# Mutations in a minibinder against a bacterial deoxyribodipyrimidine photo-lyase

The target was a bacterial deoxyribodipyrimidine photo-lyase.

Target sequence: MFLQFRKNLYLSLGILSIRTCLEELFRTHERSLLRSQSGPYVFFSELMWREFYRHIWVFFPQLASGEPFREDGNQIPWRNSPADLRAWQEGRTGIPIIDAAMRCFNQTGFMHNRLRMIVASFLTKNLLLDWRLGEEYFLHNLIDADVFSNNGGWQWSASVGVDPQPYFRVFNPITQSERYDEQGSFIRQFVPELKLVDKKLIHTPKLTALEIKKLGYCPPLCDLNFSRKRALESYAQAFRK

Starting binder sequence: MEEQLEALAAEGFREFLEKAAEYEKLLYAAKGNEEKIRILDDWGDWIFELEDKYEDKFVAIEEANQ

All structures and binding outcomes described here came from computation rather than experiment.

## E6V

Glu6, in binder helix 1, only grazed target Pro40. The predicted interaction between the target and the E6V variant was essentially unaffected, and the starting design remained the template. Val6 rested against target Phe26, apparently to little advantage.

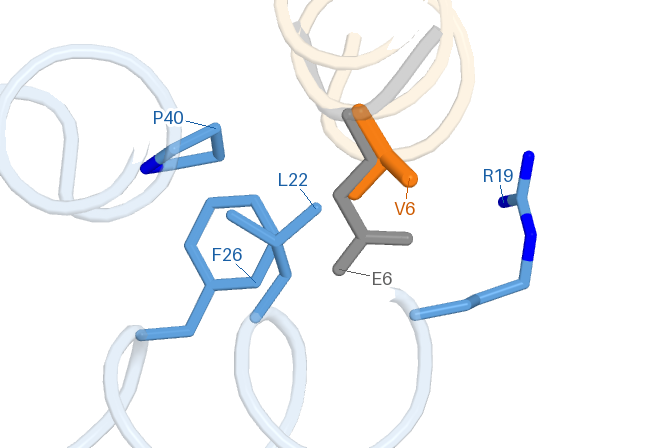
E6V near target Phe26 and Pro40, with the old side chain gray, the new one orange and target residues blue. Throughout, dashed lines are the polar contacts of just the one model drawn; the description keeps to bonds found in a majority of the models.

## F58Q

Phe58, in binder helix 2, lay against target Pro40 and Tyr41. Computationally, the binder carrying F58Q bound comparably to the template, which was retained. Gln58 only brushed target Tyr41 in a shifted pose, suggesting that the aromatic ring was dispensable in this background.

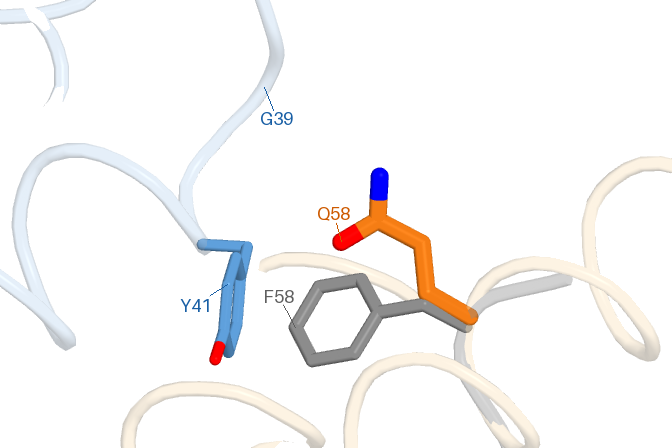
F58Q beside target Gly39 and Tyr41.

## D41N

Asp41, in binder helix 2, made marginal contact with target Val162. Variant D41N behaved as an improved binder in the predictions and became the template. Asn41 hydrogen-bonded to target Trp156 and met Tyr167, while binder Glu51 gained a salt bridge to target Arg114. A neutral amide probably suited these aromatic surroundings better than a carboxylate, which is costlier to remove from water.

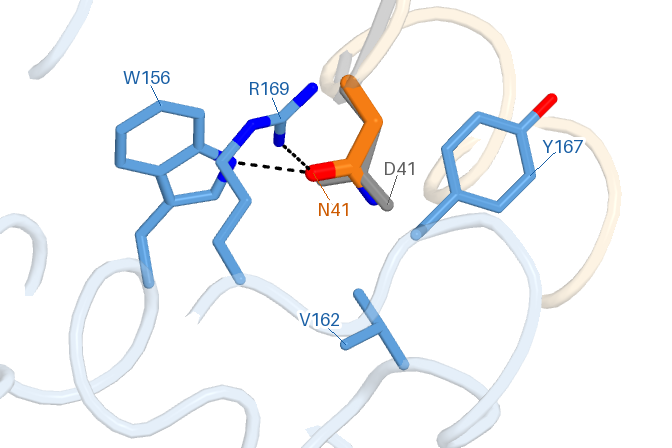
D41N among target Trp156, Val162, Tyr167 and Arg169.

## N33L

Asn33, early in binder helix 2, contacted target Phe60. The modelled interface after N33L was much less stable. Leu33 still reached that ring, but the pose moved and binder Lys36 and Ile37 both lost it. The cost may therefore have come from disturbed neighboring contacts.

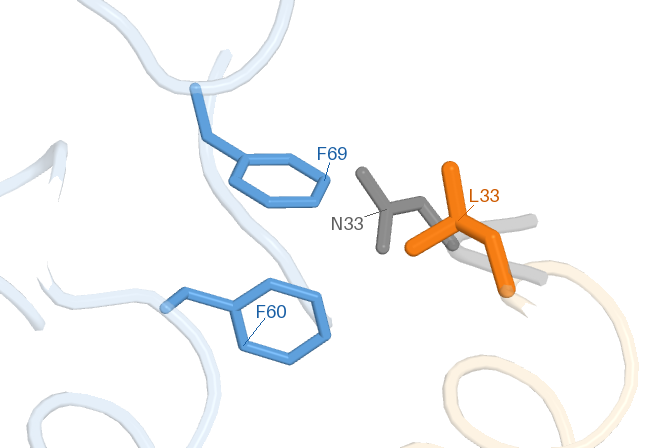
N33L beside target Phe60 and Phe69.

## F48W

Phe48, in binder helix 2, sat against target Trp49, Met117 and Phe171. F48W was predicted to be favorable for binding and joined D41N in the template. Trp48 kept those partners and added target Arg114, suggesting that the larger ring filled the site more fully, perhaps with a cation–π contribution.

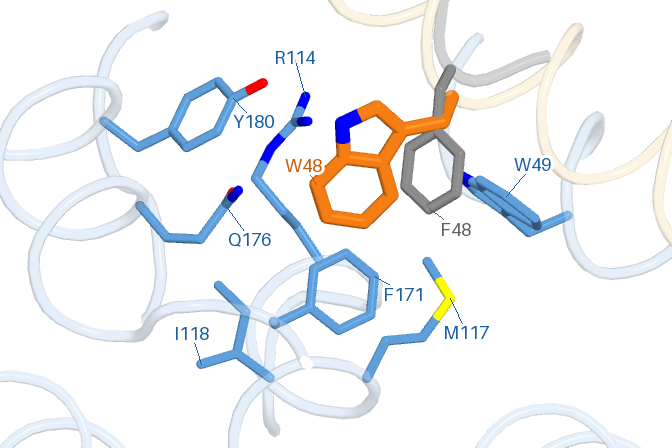
F48W among target Trp49, Arg114, Met117 and Phe171.

## F13W+L27A+N41R

In binder helix 1, Phe13 touched target Leu47, and Leu27 touched target Phe59. Binder Asn41 hydrogen-bonded to target Trp156 and Arg169. With F13W+L27A+N41R, predicted binding weakened sharply. Trp13 added target Met48, Ala27 still met target Phe59, and Arg41 traded the hydrogen bonds for a salt bridge to target Asp163. The pose also moved, and no single mutation could be blamed.

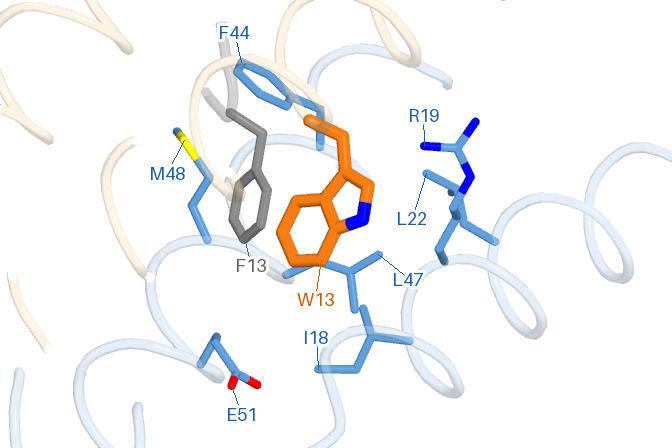
F13W near target Ile18, Leu47 and Met48.

## I47E

Ile47, in binder helix 2, nestled among target Met48, Trp49 and Phe52. The computed interaction between the target and the I47E variant suffered. Glu47 kept the same neighbors, so the penalty probably arose from placing a charge in a hydrophobic patch.

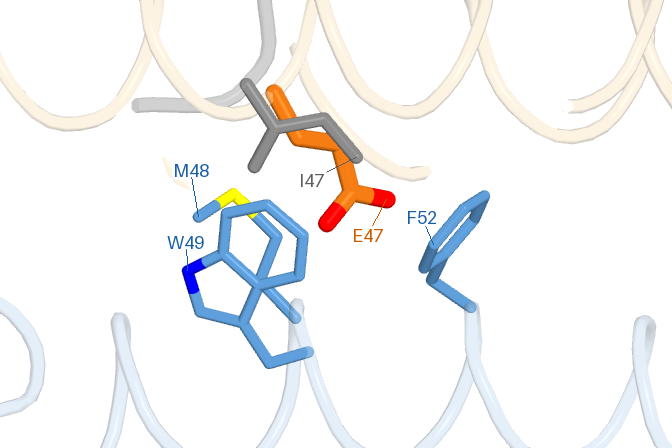
I47E against target Met48, Trp49 and Phe52.

## E6V on the D41N+F48W template

In this template, binder Glu6 formed a salt bridge with target Arg19 and touched Leu22. Computationally, the binder carrying E6V bound unfavorably compared with the template. Val6 contacted target Pro40 instead. Loss of the ion pair could explain the contrast with the starting design, where Glu6 had none to lose.

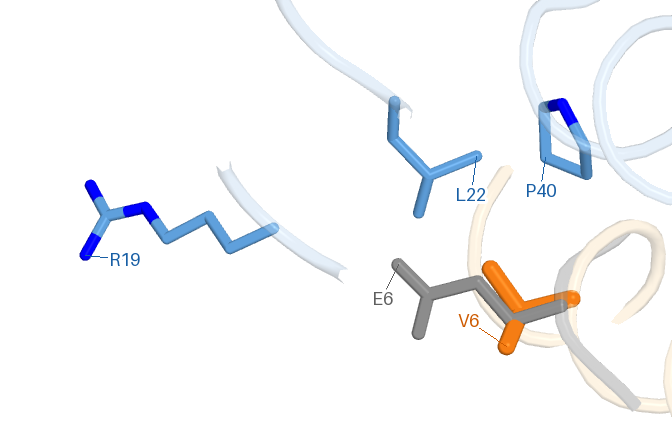
E6V near target Arg19, Leu22 and Pro40.

## E6M

Binder Glu6, the partner of target Arg19 and Leu22, was next changed to methionine. Variant E6M was modelled as a compromised binder. Like valine, Met6 settled on target Pro40, suggesting that a longer nonpolar side chain could not replace the charge either.

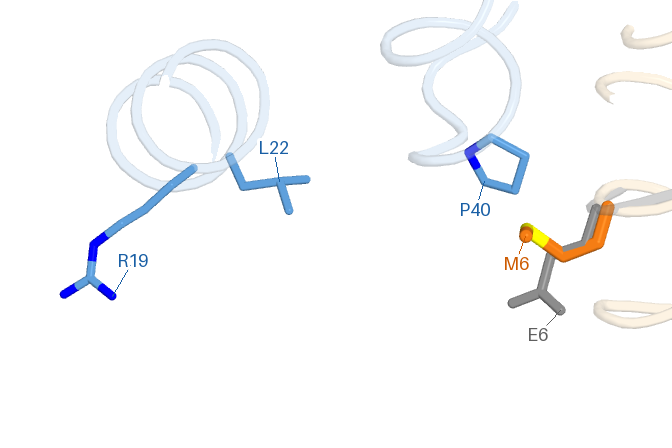
E6M near target Arg19, Leu22 and Pro40.

## G12R

Gly12, in binder helix 1, lay just within reach of target Phe44. The interface after G12R was predicted to be less stable. Arg12 hydrogen-bonded to target Tyr41 and contacted Ser45 and Met48, but the binder shifted and its Glu34 lost a salt bridge to target Arg70. Accommodating the bulk probably cost more than the new contacts returned.

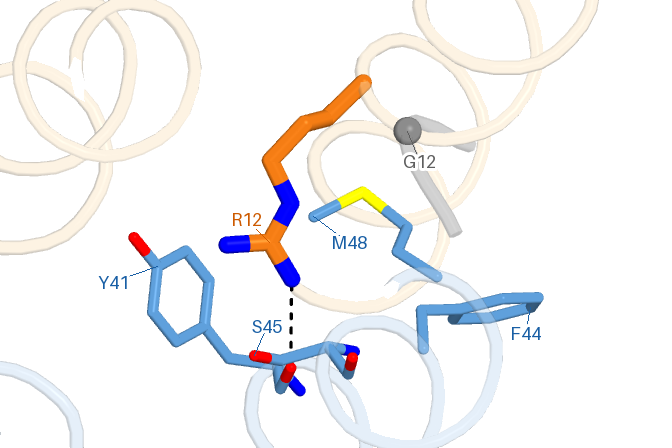
G12R among target Tyr41, Phe44, Ser45 and Met48.

## E24P+I37T+L50P

Glu24, in binder helix 1, hydrogen-bonded to target His55. In helix 2, Ile37 contacted target Phe60, Phe69, Arg70, Gly161 and Val162, while binder Leu50 skimmed target Phe44 and Met48. E24P+I37T+L50P was computed to be strongly unfavorable for binding. No reliable pose emerged. A proline in each helix may have disrupted the fold, although the mutations were not tested separately.

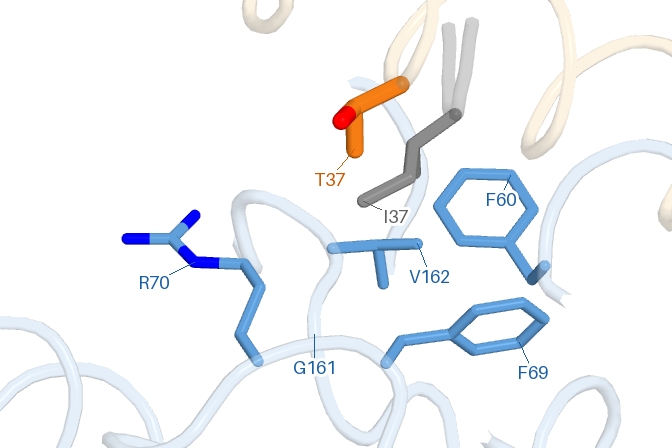
I37T overlaid on the template pose near target Phe60, Phe69, Arg70 and Val162.

## F58D

Binder Phe58 still rested on target Pro40 and Tyr41. With F58D, modelled binding weakened greatly. Asp58 found no consistent partner, and the pose shifted. Because glutamine had been tolerated on the starting template, the charge or poor helix propensity of aspartate seemed a likelier cause than loss of the ring alone.

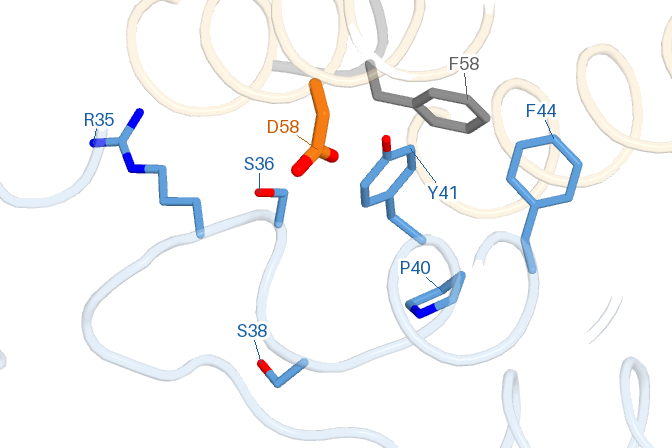
F58D near target Pro40, Tyr41 and Phe44.

## N41R+W43F+W48L

Along binder helix 2, Asn41 hydrogen-bonded to target Trp156 and Arg169; Trp43 touched target Phe52 and His55; and Trp48 met target Trp49, Arg114, Met117 and Phe171. The predicted interaction with the N41R+W43F+W48L variant suffered. In an altered pose, Arg41 paired with target Asp163, Phe43 preserved its predecessor's contacts, and Leu48 reached only target Trp49. Lost hydrogen bonds and reduced packing may both have contributed.

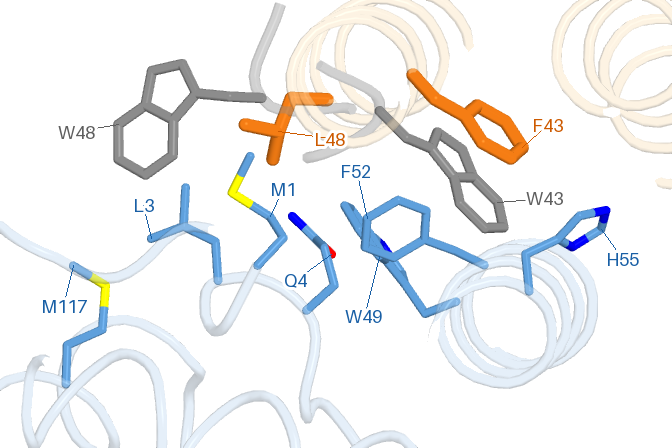
W48L and W43F near target Trp49, Phe52, His55 and Met117.

## W48L

Binder Trp48, which spanned target Trp49, Arg114, Met117 and Phe171, was then replaced alone. Computationally, the binder carrying W48L bound much less favorably than the template. Leu48 retained only target Trp49, and the contacts of binder Glu34 and Ile37 with target Arg70 disappeared. In this background, leucine apparently left the site underfilled.

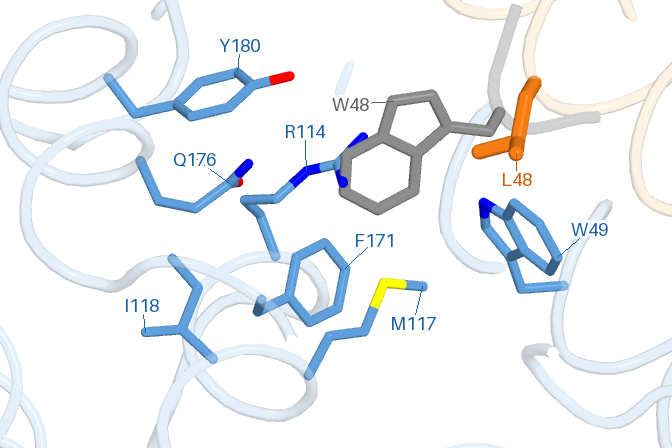
W48L among target Trp49, Arg114, Met117 and Phe171.

## F16W+K36F+W48I

Phe16, in binder helix 1, touched target Met48 and Glu51. In helix 2, Lys36 lay on target Phe59 and Phe60, and binder Trp48 occupied the site around target Met117. Variant F16W+K36F+W48I was predicted to be a severely compromised binder. It could not be placed reliably on the target, so no contacts were available to explain the result.

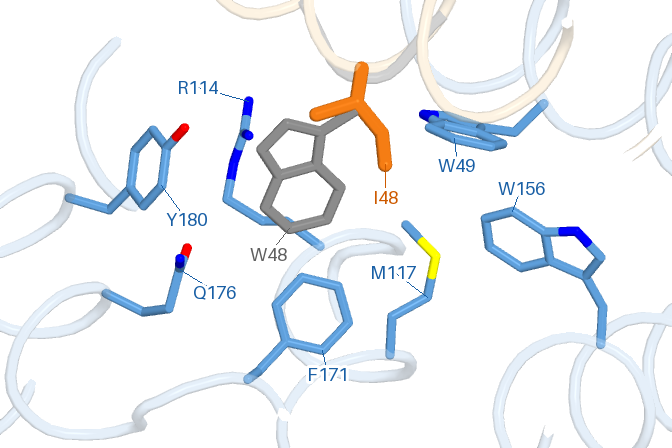
W48I overlaid on the template pose near target Trp49, Arg114, Met117 and Phe171.

## D45F

Asp45, in binder helix 2, formed a salt bridge with target Arg169. The computed interface after D45F was less stable. Phe45 leaned on the same arginine, but that contact was probably a poor substitute for the ion pair.

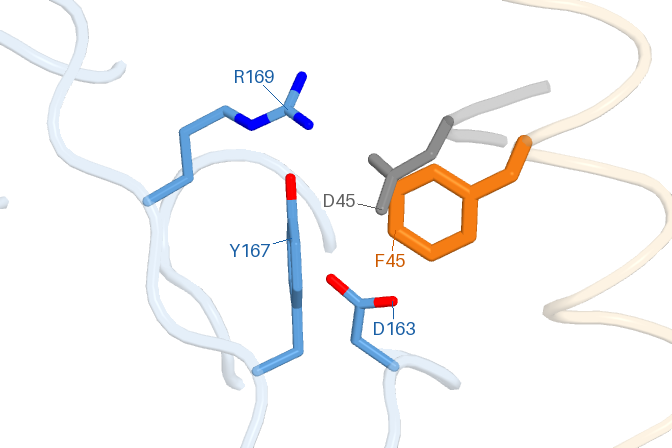
D45F near target Asp163, Tyr167 and Arg169.

## E24D+W48L+E55Y

Binder Glu24 hydrogen-bonded to target His55 but lay near the like-charged target Glu51. Binder Trp48 occupied the site around target Met117, and Glu55, in binder helix 2, formed salt bridges with target Arg35 and Arg114. E24D+W48L+E55Y was predicted to be favorable for binding and became the template.

Asp24 kept the hydrogen bond without the close like-charge approach. Leu48 now reached target Met117 and Phe171 as well as Trp49, and binder Tyr55 lay against target Tyr41 and Tyr180. Binder Asp52 gained a salt bridge to target Arg114 and a backbone hydrogen bond to target Arg179. Since W48L alone had been strongly unfavorable, E24D, E55Y or both probably compensated for it.

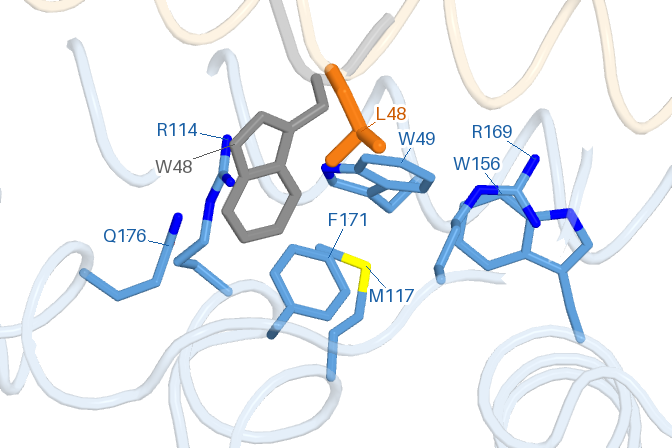
W48L within the E24D+W48L+E55Y variant, near target Trp49, Met117 and Phe171.

## The resulting design: E24D+D41N+F48L+E55Y

The best design carried E24D+D41N+F48L+E55Y relative to the start. It was predicted to bind far better than the starting binder, with a confidently modelled interface.

Final binder sequence: MEEQLEALAAEGFREFLEKAAEYDKLLYAAKGNEEKIRILNDWGDWILELEDKYYDKFVAIEEANQ

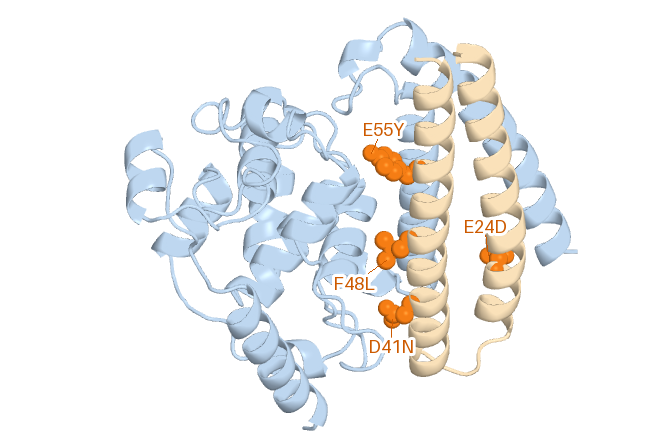
The final complex, with the target pale blue, the binder pale orange and side chains differing from the start as orange spheres.

## What the predictions favored

The predictions favored a largely hydrophobic binder face, with Phe13, Phe16, Leu40, Trp43 and Ile47 covering the target helix from Leu47 to Ile56. Binder Leu27, Tyr28, Asn33, Lys36 and Ile37 gathered around target Phe59 and Phe60. Binder position 48 called for a hydrophobic side chain reaching target Met117 and Phe171: tryptophan surpassed phenylalanine, whereas leucine succeeded only alongside Asp24 and Tyr55.

Around this core, the favored designs placed a neutral amide at binder position 41 and acidic side chains opposite target arginines: Asp45 with Arg169, Glu34 with Arg70, Asp52 with Arg114 and Arg179, and, in some poses, Glu6 with Arg19.

The predictions disfavored carboxylates at binder positions 47 and 58, arginine in place of Gly12, leucine in place of Asn33, and nonpolar replacements for Glu6 or Asp45 where these formed salt bridges. Helix prolines and Arg41 also fared poorly, although they appeared only in combination with other mutations.